User: How does a binder grip a site that mixes charged side chains, aromatic rings and loop backbone? The target is the head-to-tail stopper, and the binder is a 92-residue minibinder.

Target: MAISQETRYGIRCVYLPTYEIALPGVDAENPSDAQKEAYQAMVDNELRRQIASVKVENDIRRANWPADTDMPEYVQRDMVRAHYPDDDFASEDVVALDDGGNLVVLDKGSR

Starting binder: EEIEELIERVGDEEARELLRRAVAARKTRDSERRRELIAEVMERAKRLFAGATAEEKKVIFELIHVIQDRPPDEERARELLARAREILRRRA

Predicted starting complex, target first:
């Protein structure tokens, strides 16, 4: 399940919004439970959209990768790094979609 | 910007043009045109580096991937460009 450090560098980073950008007018220090749920839904949608974008491009890369060279994992798998505000590189989760289209964490950040 | 500046320091003209096209693919907003550019760059790279070792090809194709990404990982791109320049120098 662990994603190597070298692989993580090749994975697209998705910079996720702050509460204030995602939910105009929210009190970011005290969001309601409904606002927390709305924020997470927006994050999930953005991650799904980005993984779908990666897949479209990786389909082309996989079809055209030179046969005599190992294909790196970040081309083999359609995944992104989820970067929340204030995260550093080590804190980012690596996420993908499973066969049912559900978000899964392939490698959790060290937060 | 920095990646584009580093590409211009690559000594081989065909390699520079290839890498410029990879940057162009990143900047292209039309999805069908972007997909065409990604495929074109990979086909051109396979021809240009047909005689390269497997390790050399790995560097080149990973570099192409990184500089086409939105956004590109600039640190990784810099590392791969430095390695690519050494590969091209030895092959010259």

Model: It has to bury nonpolar surface while finding partners for the polar groups it covers. The structures and binding changes described here are computed predictions, not observations. Each design is built on, and compared with, the best so far, called the incumbent.

User: What happens with Lys46 to Ser, Lys57 to Thr and Asp73 to Gln?

Model: That design comes out far behind in the prediction. In the starting binder, Lys46 hydrogen-bonds to the target's Asn64 backbone, Lys57 forms a salt bridge with target Asp68, and Asp73 grazes target Tyr9. Shorter, neutral side chains probably cannot replace the lysines, but the variant has no reliable placement to check.

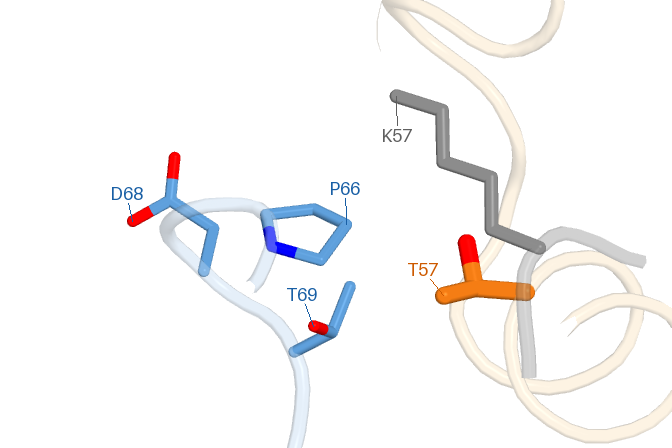
Lys57 to Thr near target Pro66, Asp68 and Thr69, with the old side chain gray, the new one orange and target residues blue. The close-ups each come from a single predicted structure, whose polar contacts are dashed; the text counts only contacts that most of the models share.

User: And Met42 to Phe, Lys58 to Ala and Arg70 to Leu?

Model: These are expected to hurt. Binder Met42, in helix 3, rests against target Arg61, Asn64 and Trp65, while the other two positions make little contact. A rigid ring may fit less well than flexible methionine, though the new arrangement is uncertain.

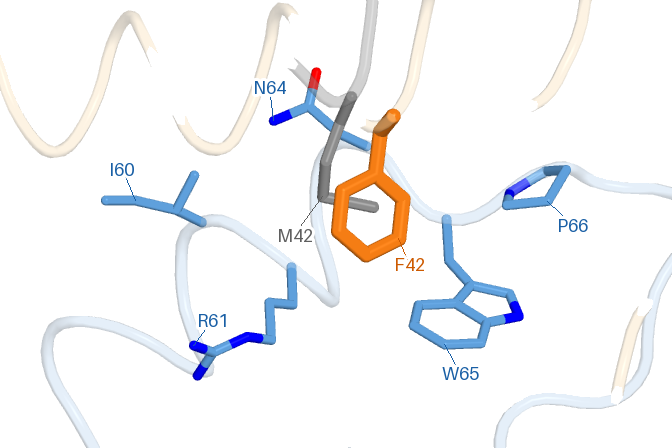
Met42 to Phe beside target Arg61, Asn64 and Trp65.

User: What about Glu43 to Gln and Ala54 to Pro?

Model: The pair comes out ahead in the prediction and becomes the incumbent. Both old residues only skim the target. Now Gln43 hydrogen-bonds to target Asn64, and Pro54, in helix 4, lies against target Asp68. Either contact could account for the gain.

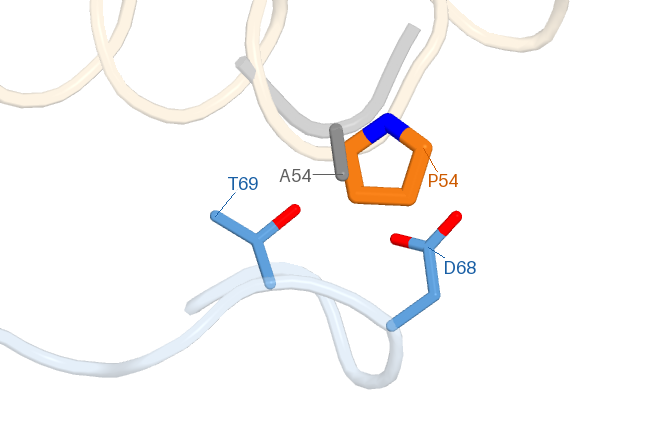
Ala54 to Pro beside target Asp68 and Thr69.

User: Arg34 to Glu with Asp73 to Leu?

Model: This is expected to hurt badly. Binder Arg34 forms a salt bridge with target Glu57, so reversing its charge plausibly turns attraction into repulsion. Asp73 only brushes target Tyr9, but its share is unknown, and the variant cannot be placed with confidence.

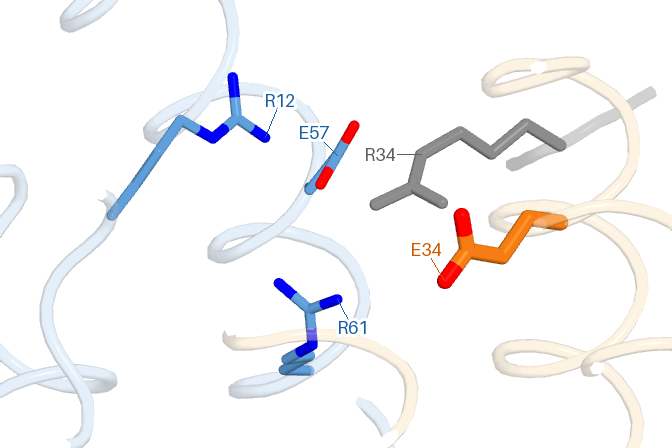
Arg34 to Glu, overlaid on the earlier design's pose, near target Arg12, Glu57 and Arg61.

User: How about Phe61 to Asn, Glu62 to Ser and Arg70 to Tyr?

Model: The prediction puts it far behind. Binder Phe61, in helix 4, sits against target Trp65 and Pro66, whereas the other two hardly engage. No trustworthy pose emerges, but a small amide is probably a poor substitute for that ring.

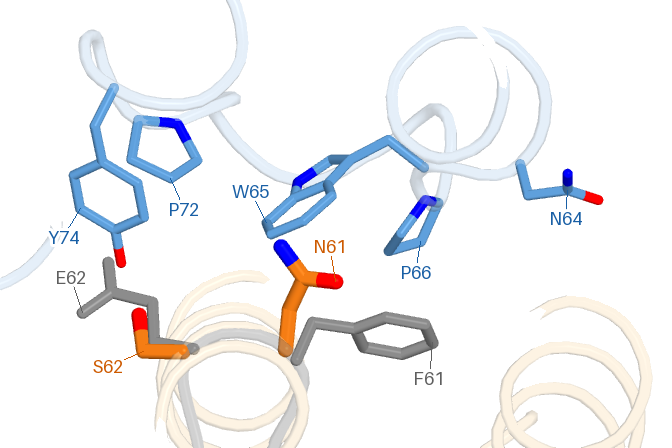
Phe61 to Asn and Glu62 to Ser, overlaid on the earlier design's pose, near target Trp65, Pro66 and Tyr74.

User: Arg34 to Pro and Glu62 to Asn?

Model: This design falls far behind in the prediction. Asn62 gains a hydrogen bond to target Tyr74, but Pro34 gives up the salt bridge to target Glu57 and may distort helix 3. Binder Arg70 pairs with that glutamate instead, apparently without compensating.

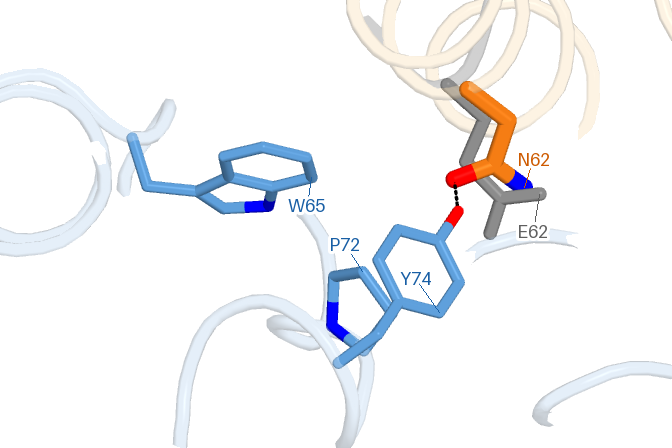
Glu62 to Asn near target Trp65, Pro72 and Tyr74.

User: What do Lys46 to Arg and His65 to Val do?

Model: They are expected to help, and both carry forward. Binder position 46 makes only glancing contact in either model. His65 lies against target Arg61 and Tyr74, while Val65 meets target Arg61 and Trp65, and binder Glu62 gains a hydrogen bond to target Tyr74. A compact nonpolar residue may suit this aromatic patch, though neither mutation appears alone.

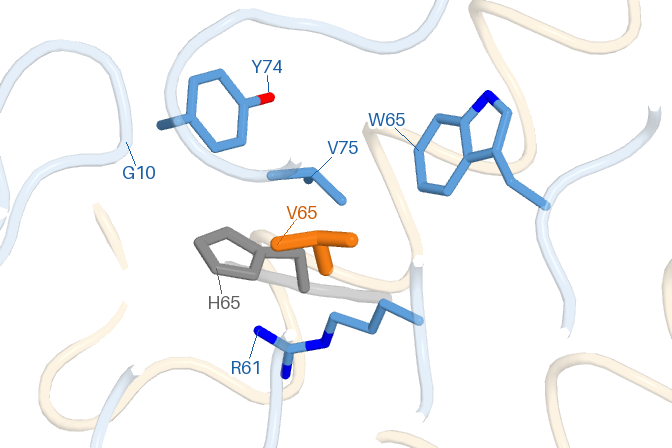
His65 to Val among target Arg61, Trp65, Tyr74 and Val75.

User: Asp12 to Glu, Ser31 to Glu and Ala39 to Glu?

Model: The prediction is about level, so the incumbent stays. Binder Glu39 gains contact with target Ile60, but Glu31 approaches the like-charged target Glu57, and Gln43 loses its hydrogen bond. These effects may cancel. Binder position 12 stays off the interface.

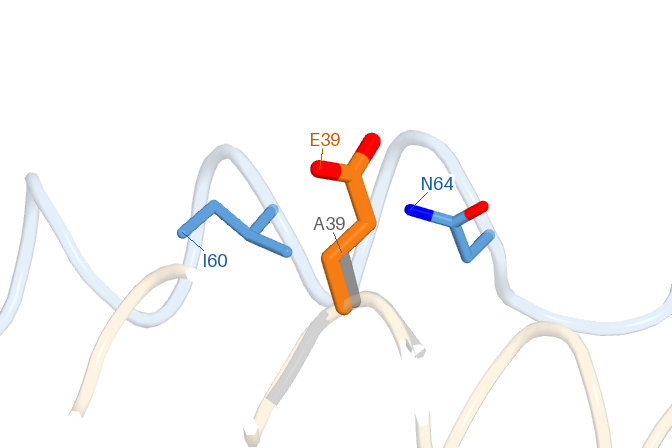
Ala39 to Glu beside target Ile60 and Asn64.

User: And Ala39 to Val with Phe61 to Trp?

Model: Together they are expected to hurt greatly. Val39 reaches target Ile60, and Trp61 keeps the ring contacts while hydrogen-bonding to the target's Asn64 backbone. However, binder Met42, Gln43 and Lys57 lose contacts with target Trp65, Asn64 and Thr69, respectively. The added bulk may displace its neighbours.

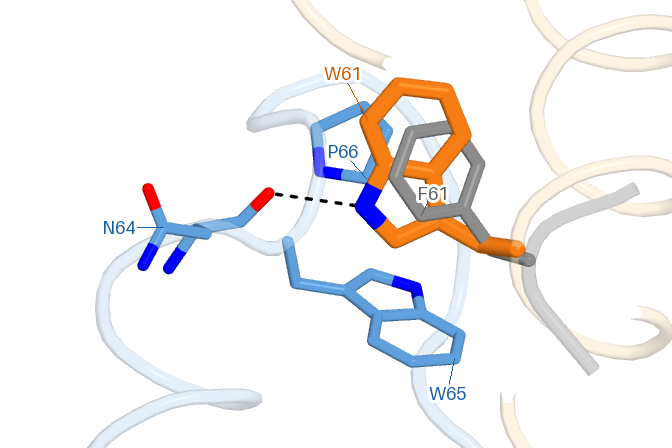
Phe61 to Trp beside target Asn64, Trp65 and Pro66.

User: Ala39 to Glu with Asp69 to Asn?

Model: Little change is predicted, and neither is kept. In the binder's loop, Asp69 touches target Thr7, whereas Asn69 hydrogen-bonds to the target's Gly10 backbone and contacts its Arg12. Glu39 again meets target Ile60, and binder Gln43 again loses its hydrogen bond, perhaps offsetting the gains.

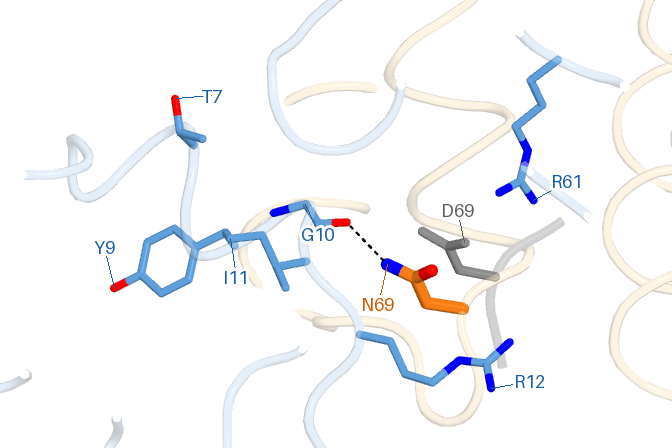
Asp69 to Asn near target Thr7, Gly10 and Arg12.

User: What about Asp12 to Glu, Asp69 to Asn and Arg83 to Glu?

Model: This combination comes out ahead in the prediction and is the new incumbent. Asn69 now hydrogen-bonds to the backbone of target Tyr9, Gly10, Ile11 and Arg12. Unlike aspartate, its amide can donate as well as accept, which may suit that loop. Binder positions 12 and 83 make no lasting contact, but the previous design also has Asn69, so it cannot take sole credit.

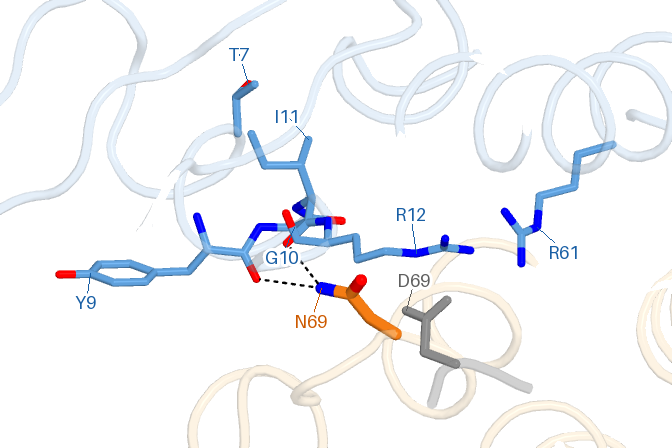
Asp69 to Asn beside target Tyr9, Gly10, Ile11 and Arg12.

User: Glu62 to Leu and Arg70 to Asp?

Model: These are expected to hurt substantially. Leu62 keeps contact with target Pro72 and removes a like charge near target Glu6. But Asp70 lacks Arg70's backbone hydrogen bond with target Cys13, and binder Asn69 loses its bond to target Arg12. Loop pairing may matter more here than the seemingly better charges.

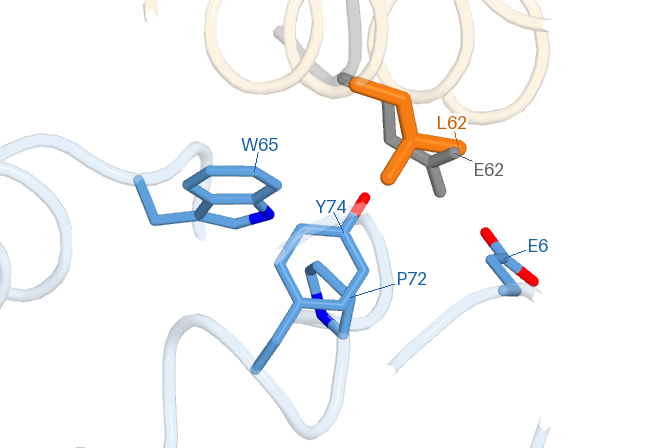
Glu62 to Leu near target Glu6, Pro72 and Tyr74.

User: Met42 to Trp and Asn69 to Val?

Model: The design comes out behind in the prediction. Trp42 keeps methionine's partners, although binder Val65 loses touch with target Arg61 and Val75. Val69 rests on target Gly10, with a side chain that cannot hydrogen-bond. Crowding, the lost bonds or both could be responsible.

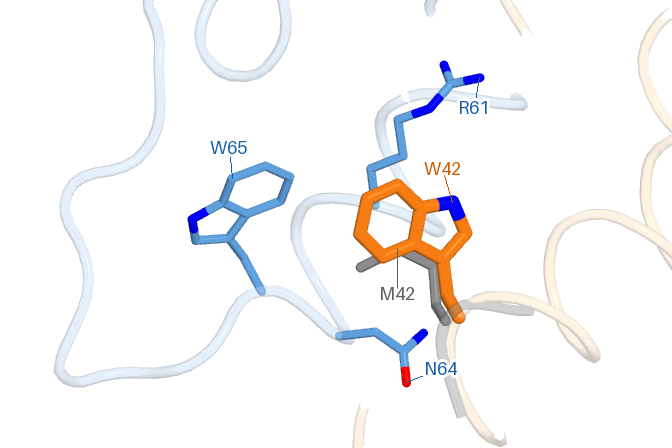
Met42 to Trp beside target Arg61, Asn64 and Trp65.

User: How do Asn69 to Asp and Pro71 to Glu fare?

Model: They are expected to hurt. Asp69 forms a salt bridge with target Arg12, but binder positions 69 and 70 lose their hydrogen bonds to the target's backbone. Glu71 also gives up proline's light contacts. The charge pair seems insufficient to repay those losses.

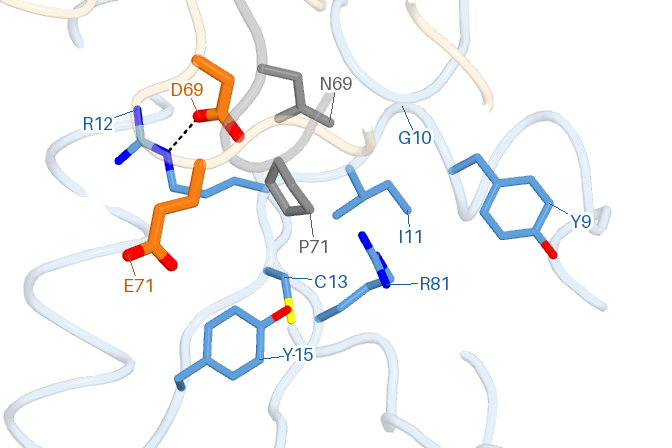
Asn69 to Asp and Pro71 to Glu near target Tyr9, Arg12, Cys13 and Tyr15.

User: Asp30 to Pro, Asn69 to Asp and Ala82 to Gly?

Model: In the prediction, this lands far behind. Asp69 merely grazes target Gly10, and the same backbone bonds disappear. The other two positions lie off the interface, so contacts do not explain the larger drop, though glycine might loosen helix 5.

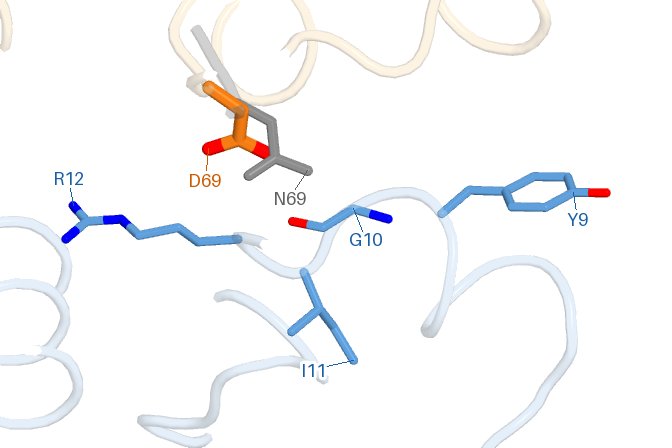
Asn69 to Asp beside target Tyr9, Gly10, Ile11 and Arg12.

User: And Ile38 to Pro, Gln43 to Met and Lys57 to Met?

Model: These are expected to hurt a great deal. Pro38 loses isoleucine's contact with target Arg61, Met43 sits clear of the target, and Met57 cannot keep the salt bridge to target Asp68. The binder shifts, and its Arg35 leaves target Val56 and Ile60, possibly because proline disturbs helix 3.

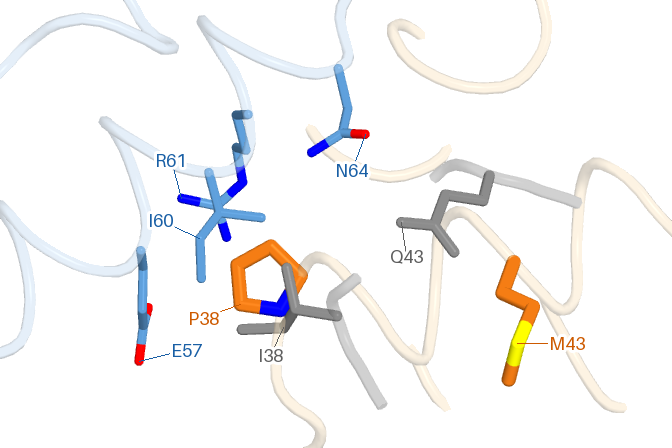
Ile38 to Pro and Gln43 to Met near target Glu57, Ile60, Arg61 and Asn64.

User: Which design is best overall?

Model: The incumbent, which comes out far ahead of the start in the prediction, with a confidently modelled interface. It carries Asp12 to Glu, Glu43 to Gln, Lys46 to Arg, Ala54 to Pro, His65 to Val, Asp69 to Asn and Arg83 to Glu.

Final binder: EEIEELIERVGEEEARELLRRAVAARKTRDSERRRELIAEVMQRARRLFAGATPEEKKVIFELIVVIQNRPPDEERARELLAEAREILRRRA

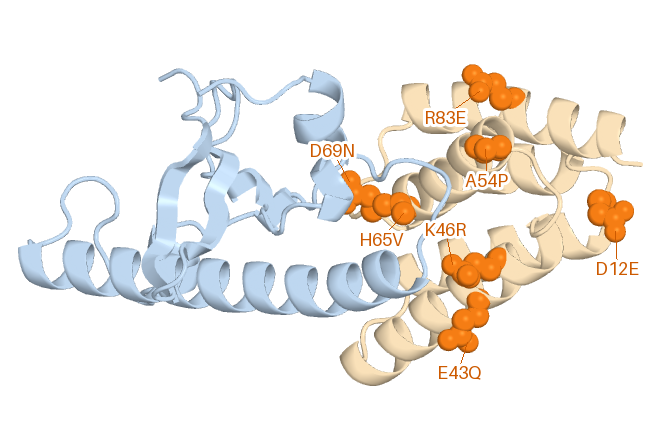
The final complex, with the target pale blue, the binder pale orange and side chains that differ from the start as orange spheres.

User: What does this target want from a binder?

Model: Because the mutations come in groups, preferences at single positions are inferences. The predictions favor a nonpolar centre of binder Ile38, Met42, Phe61 and Val65, covering the patch around target Arg61 and Trp65. Around it, they favor positive side chains at binder positions 34 and 57, facing target Glu57 and Asp68, with binder Pro54 against that aspartate. They also favor hydrogen bonds to the target's backbone, from binder Arg46, an amide at position 69 and the main chain of position 70.

They argue against larger rings at binder positions 42 and 61, a small polar residue at 61, proline within helix 3, removing either salt bridge, and trading the loop's backbone bonds for a better-looking charge match.